# Designing a minibinder for a bacterial PadR-type protein

A tryptophan, with its broad indole ring, is the most distinctive residue of this largely helical site. The target is a bacterial protein containing the N-terminal domain of a PadR transcription regulator, and the binder is a 78-residue miniprotein.

Target sequence: MMNELRDGDIDELLSAWEETYKKGQLTLWIFLALKAGEKYVDEIRAFVAERSQATMYCEEQSLYRVLRKFEHVHIVTHVLRKGNKGPDRKYYSLTPLGIALFDRFVDRNINLFFQPDIKNILLS

Starting binder: STELAIRLFDVMMTQHMKNFYLMIYALKSGDKKAFKKVLKRLKKLSKFFDRFEDSDDDMDDEEFEELIDDYYDDDDDD

The two are predicted to dock like this:
């Protein structure tokens, strides 16, 4: 058949998937950071950089834009807290709706991969 | 609203998991039609993320609905 995939086609598809994955992965890392506790922006950025072992870096302006949009749809909220001798900071957290959405997503899409036989296949 | 949050979450998180499974199918089957369909889906989702992340303005409910609707309405898989 003249339409079989070639190595170049495989690389093209994988690169496109990885590019889109990186954009969506910011959302995943924001949820992970806030699931671990309330944080202000620098703490979210630090969590993402450290826990992804420097494979992910979120730009500050992108993070503010995403957090504002998540807050508008009531997935995220914030409180103002006074820092030690510094300016007030917005501490972000997941709302009950945000927690429910993320927990359901993890259960339906992620926990599968932690089952021992599936995990062994992925890591073999 | 709750419905808006669910729809936004579906585009941002669930649709890309579907793209992953469709990518695996295309790669294992060697089906070039499936390959092109997955590429189209990936480009559409990438455009959604770019629009979602690049706007400096606060979005109201109508603007969010339009963004999500544009993602779903640009489907030519009929």
């Amino acid at each position: 058949m003249m339409n079989e995939l070639r190595d170049g086609d495989i690389d093209e598809l994988l690169s496109a998937w990885e590019e889109t994955y990186k954009k969506g992965q910011l959302t995943l890392w924001i949820f992970l950071a806030l699931k671990a506790g309330e944080k202000y922006v620098d703490e979210i950025r630090a969590f993402v950089a450290e826990r992804s072992q420097a494979t992910m870096y979120c730009e500050e302006q992108s993070l503010y834009r995403v957090l504002r949009k998540f807050e508008h749809v009531h997935i995220v909220t914030h409180v103002l807290r006074k820092g030690n001798k510094g300016p007030d900071r917005k501490y972000y957290s997941l709302t009950p709706l945000g927690i429910a959405l993320f927990d359901r997503f993890v259960d339906r899409n992620i926990n599968l991969f932690f089952q021992p036989d599936i995990k062994n296949i992925l890591l073999s | 609203s709750t419905e808006l949050a669910i729809r936004l979450f579906d585009v941002m998180m669930t649709q890309h998991m579907k793209n992953f499974y469709l990518m695996i199918y295309a790669l294992k089957s060697g089906d070039k039609k499936a390959f092109k369909k997955v590429l189209k889906r990936l480009k559409k989702l990438s455009k959604f993320f770019d629009r979602f992340e690049d706007s400096d303005d606060d979005m109201d409910d109508e603007e969010f609905e339009e963004l999500i609707d544009d993602y779903y309405d640009d489907d030519d898989d009929d």

Nothing here comes from a binding measurement; every structure and outcome is predicted. Each trial makes substitutions in the incumbent, the best design so far, and is judged against it. Residues belong to the binder unless marked as the target's.

## Helices 1 and 2 along the target's tryptophan helix

Q: What do M23L, F35S and M59P do to the starting binder?

A: They are predicted to be neutral, so the start remains the incumbent. Neither version can be placed reliably on the target, leaving no contacts to interpret.

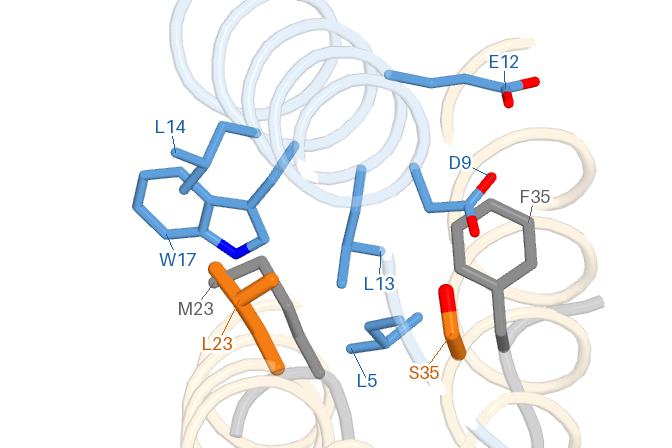
F35S and M23L near target L5, L13 and W17, with old side chains gray, new ones orange and target residues blue. Throughout, dashed lines are the polar contacts of just the one model drawn; the text counts only contacts that most of the models share.

Q: How do T2E, T14N and L42I fare?

A: They come out ahead in the prediction and are kept. A defined binding mode appears: I42 in helix 2 rests against target A16 and W17, while in helix 1, E2 meets target L97 and N14 grazes target F105 and N109. Isoleucine's branching may suit the surface beside the indole, but no substitution can be credited alone.

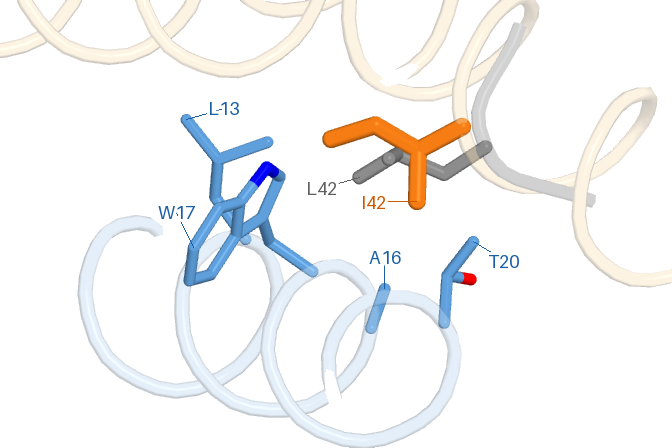
L42I beside target L13, A16, W17 and T20.

Q: What follows from H16L in helix 1?

A: Predicted affinity increases greatly, and L16 joins the incumbent. Histidine lay against target W17, T20 and Y21; leucine keeps these neighbors and also reaches target G24. A nonpolar side chain probably fits better between the aromatic rings and the space left by glycine, with no polar nitrogens to bury.

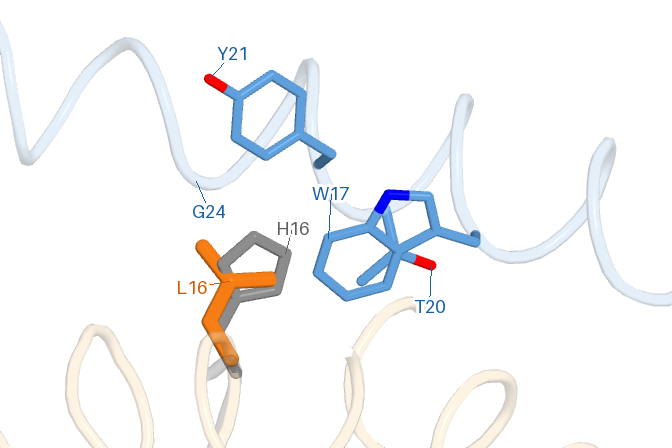
H16L among target W17, T20, Y21 and G24.

Q: What is the effect of E2L, F20V and M23G, all in helix 1?

A: The predicted loss is large, and they are dropped. E2 touched target L97, F20 met target W17, and M23 covered target L13, L14 and W17. The variant has no dependable placement, plausibly because the shorter side chains at 20 and 23 leave that hydrophobic patch uncovered.

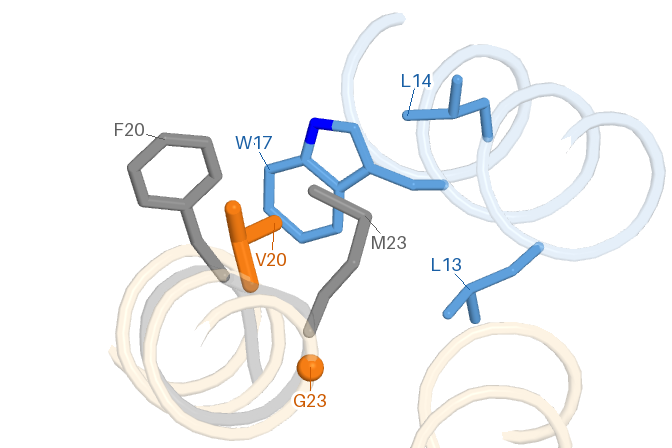
M23G and F20V beside target L13, L14 and W17.

## The target's phenylalanine pocket and the binder's acidic loop

Q: How do E2R, F9V and L45Y compare with the incumbent?

A: They come out far behind in the prediction and are discarded. R2 still meets target L97, and Y45 target T20. However, F9 in helix 1 nestled among target F31, L101, F102 and F105, of which valine reaches only L101. An underfilled pocket is a likely cause, though the other substitutions may contribute.

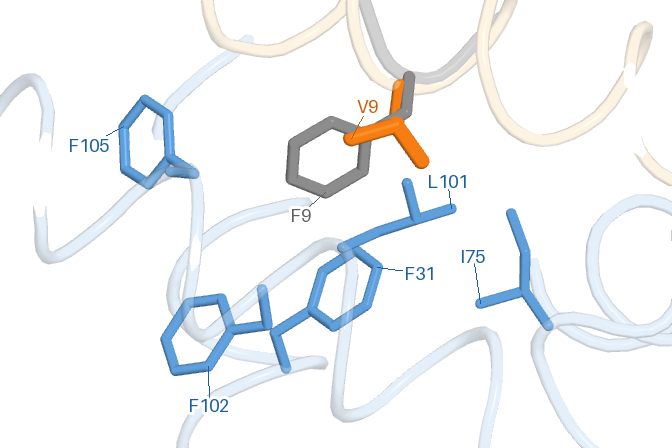
F9V among target F31, I75, L101, F102 and F105.

Q: What happens when F9V comes with F49G, D56G and F64I?

A: Predicted affinity decreases sharply, and the incumbent stays. No clear binding mode remains. Besides F9 in its pocket, F49 had covered target T20, K23 and G24, and F64 in helix 3 had lain on target K69, H72 and V73; D56 only brushed target R65. Losing these rings together probably removes too much packing.

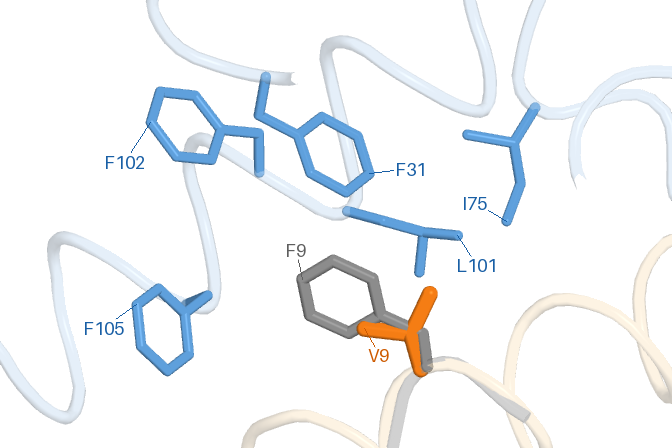
F9V with target F31, L101, F102 and F105 around it.

Q: What does D56P do in the loop after helix 2?

A: It brings a predicted gain and is carried forward. Aspartate skimmed target R65, and proline merely skims target K69. Elsewhere, M17 and F20 pick up target F113, while D58 loses its salt bridge to target R68. The local contacts do not explain the gain; proline may stiffen the loop in a useful shape.

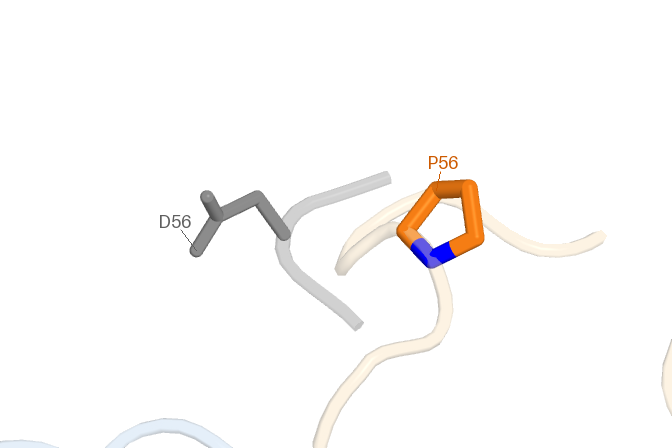
D56P, with no target residue near enough to draw.

Q: What does F9Y do?

A: It is predicted to be strongly deleterious, so F9 stays. Tyrosine retains the contacts with target F31, L101, F102 and F105, and even adds a hydrogen bond to the backbone of target L101. That bond may not repay the cost of stripping water from a hydroxyl and fitting it into a nonpolar pocket.

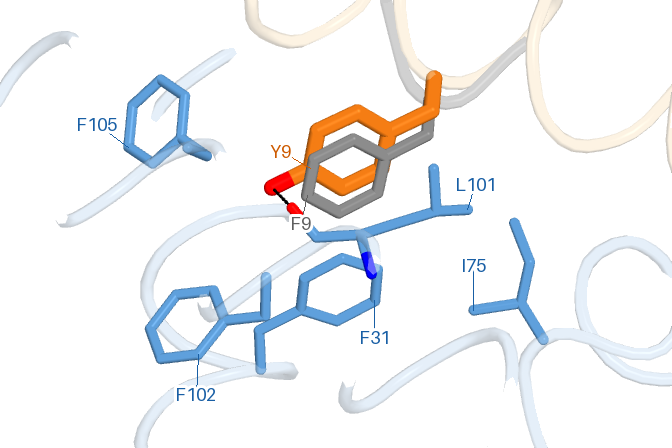
F9Y among target F31, I75, L101, F102 and F105.

## Around target T20 and K23

Q: Where do L8I, F20I, F49G and F52S leave the design?

A: It falls far behind in the prediction, and the set is rejected. L8 had contacted target F70 and V73, F20 target W17 and F113, F49 target T20, K23 and G24, and F52 target V66 and K69. The variant cannot be positioned with confidence, perhaps because so much aromatic surface is gone.

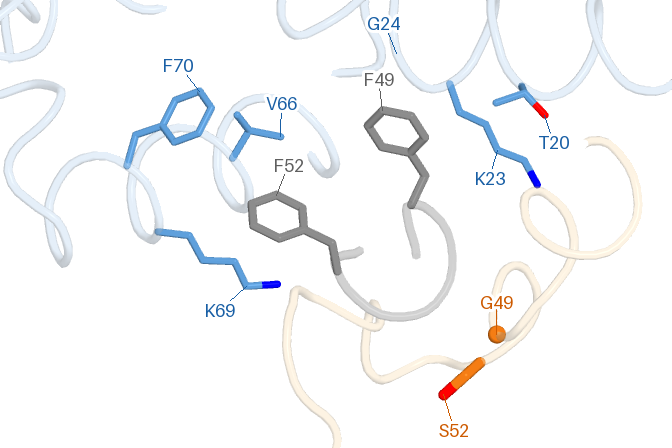
F52S and F49G near target T20, K23, G24, V66 and K69.

Q: What is the result of L45N in helix 2?

A: A predicted loss follows, and L45 is retained. Both side chains touch target T20, but a polar amide is probably a poorer partner for threonine's methyl group. Contacts also shift elsewhere: K43 loses a salt bridge to target E12, while D57 gains one to target R65.

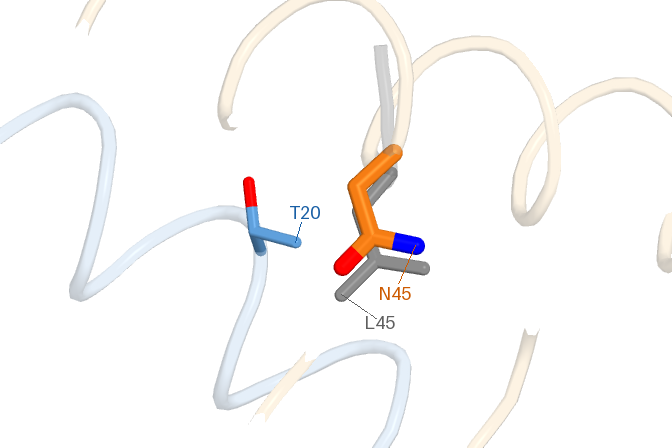
L45N beside target T20.

Q: How does D50W fare, farther along that helix?

A: Predicted affinity decreases, so D50 stays. Aspartate formed a salt bridge with target K23, whereas tryptophan finds no lasting partner. S46 also loses its hydrogen bond to that lysine. Complementary charge appears more useful here than bulk.

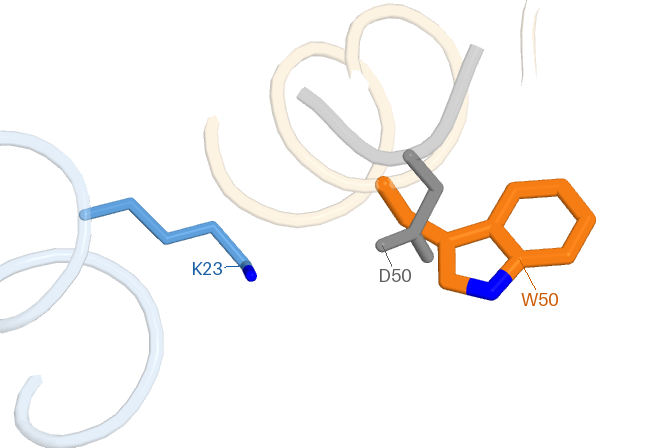
D50W beside target K23.

## The turn between helices 1 and 2, and the flanking faces

Q: What comes of combining F9Y, L27G, K28H and F35I?

A: The combination gives a large predicted loss and is set aside. L27 had leaned on target I10 and L13, and F35 on target L5, D9 and L13, while K28 hardly reached the target. No reliable complex emerges. F9Y was strongly deleterious alone in the prediction, so the others' share is unknown.

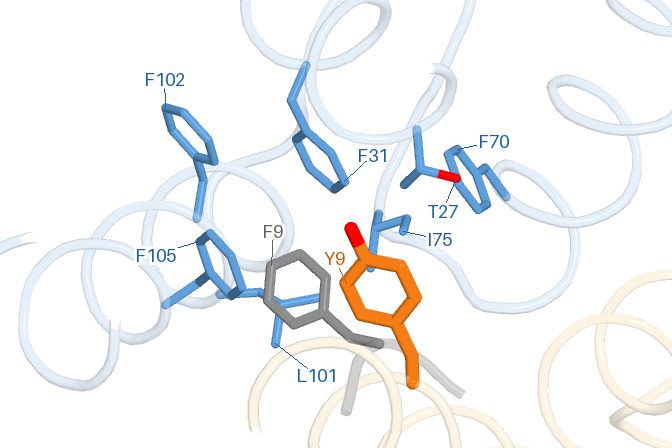
F9Y near target T27, F31, F70, L101 and F105.

Q: What about M13A, G30L and F49D?

A: They are predicted to be highly deleterious, and the incumbent stands. M13 had sat against target T27, L28 and F105, and G30 in the turn lightly touched target E4 and L5. The binding mode becomes uncertain. Lost packing at 13 and 49, or a turn strained by leucine, could each contribute.

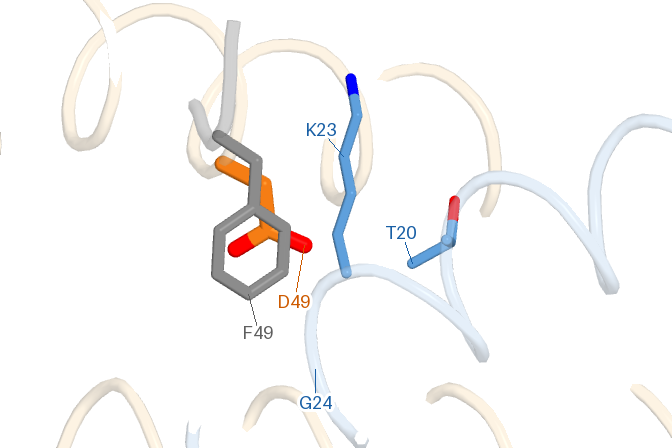
F49D beside target T20, K23 and G24.

Q: How do M17A, F35V and D77N affect the design?

A: Predicted affinity increases, and all are adopted. A17 keeps target F105 and N109 but gives up target F113; V35 keeps target L5 and L13 but releases target D9. Position 77 has no persistent contact either way. K32 now forms a salt bridge with target D9, possibly because valine leaves room, though the trial does not isolate this.

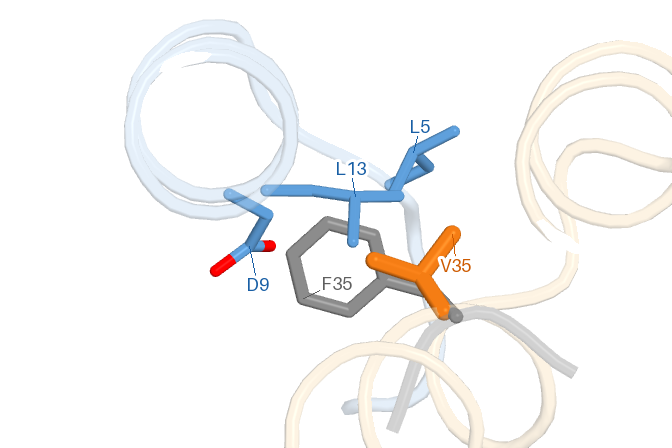
F35V near target L5, D9 and L13.

## The two ends of helix 2

Q: What do K32N, V38W and D57E bring?

A: They come out far behind in the prediction and are not kept. K32 engaged target N3, E4 and D9, whereas N32 only touches target N3, losing a backbone hydrogen bond and the salt bridge. E57 lacks the salt bridge that D57 made with target R65. W38 adds target W17 to valine's contact with target L13, but the lost charge pairs may outweigh this.

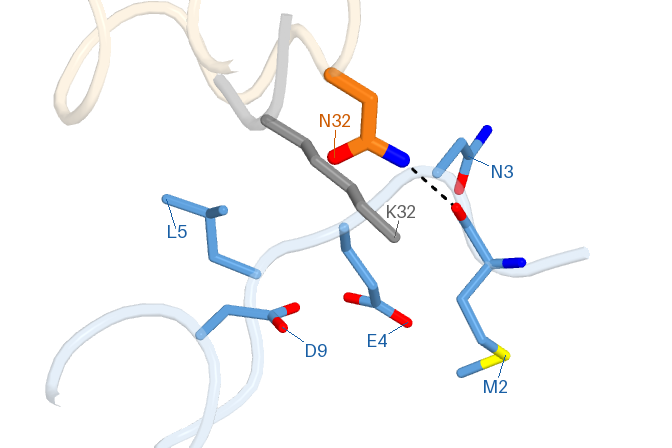
K32N near target N3, E4 and D9.

Q: What is the outcome of A5G, F49Y, E53Y and D54K?

A: Together they are predicted to be beneficial and enter the incumbent. Y53 keeps the backbone hydrogen bond to target R65, adds packing against target K23 and V66, and hydrogen-bonds to the backbone of target K23. Y49 preserves phenylalanine's contacts, G5 sits more loosely than alanine by target V73 and I75, and position 54 still just grazes target R65. Y53 is a plausible source of the gain, but is not tested alone.

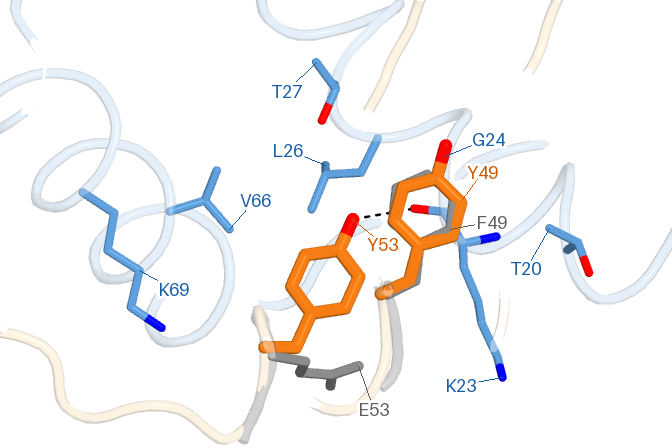
E53Y and F49Y near target T20, K23, G24 and V66.

## The whole interface

This last incumbent is the best design overall, far ahead of the start in the prediction and with a confidently modelled interface. It carries T2E, A5G, T14N, H16L, M17A, F35V, L42I, F49Y, E53Y, D54K, D56P and D77N.

Final binder: SEELGIRLFDVMMNQLAKNFYLMIYALKSGDKKAVKKVLKRIKKLSKFYDRFYKSPDDMDDEEFEELIDDYYDDDDND

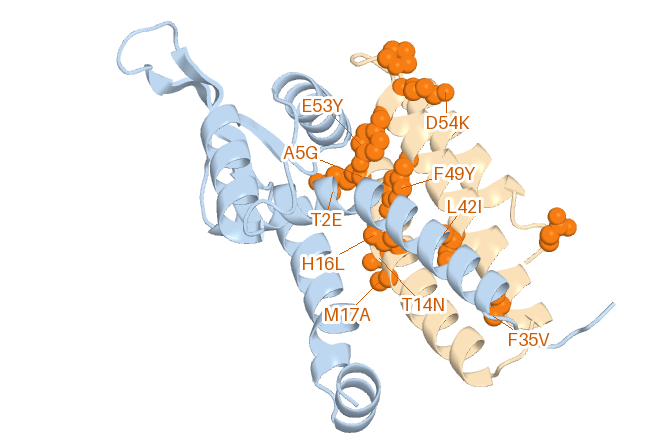
The final complex, with the target pale blue, the binder pale orange and side chains that differ from the start as orange spheres.

The predictions favor a hydrophobic face on helix 1, most clearly phenylalanine at 9 in the pocket around target F31 and F105, and leucine at 16 beside target Y21 and G24. Single substitutions also support leucine at 45, aspartate at 50 opposite target K23, and proline at 56. Grouped substitutions suggest, less firmly, substantial nonpolar side chains at 13, 20, 23 and 42, aromatic rings at 49, 52 and 53, and charge pairs from K32 and D57 to target D9 and R65.

The predictions disfavor adding a hydroxyl at 9 and probably shrinking that residue, placing polar side chains at 16 or 45, trading the charge at 50 for bulk, and removing several large packing residues at once.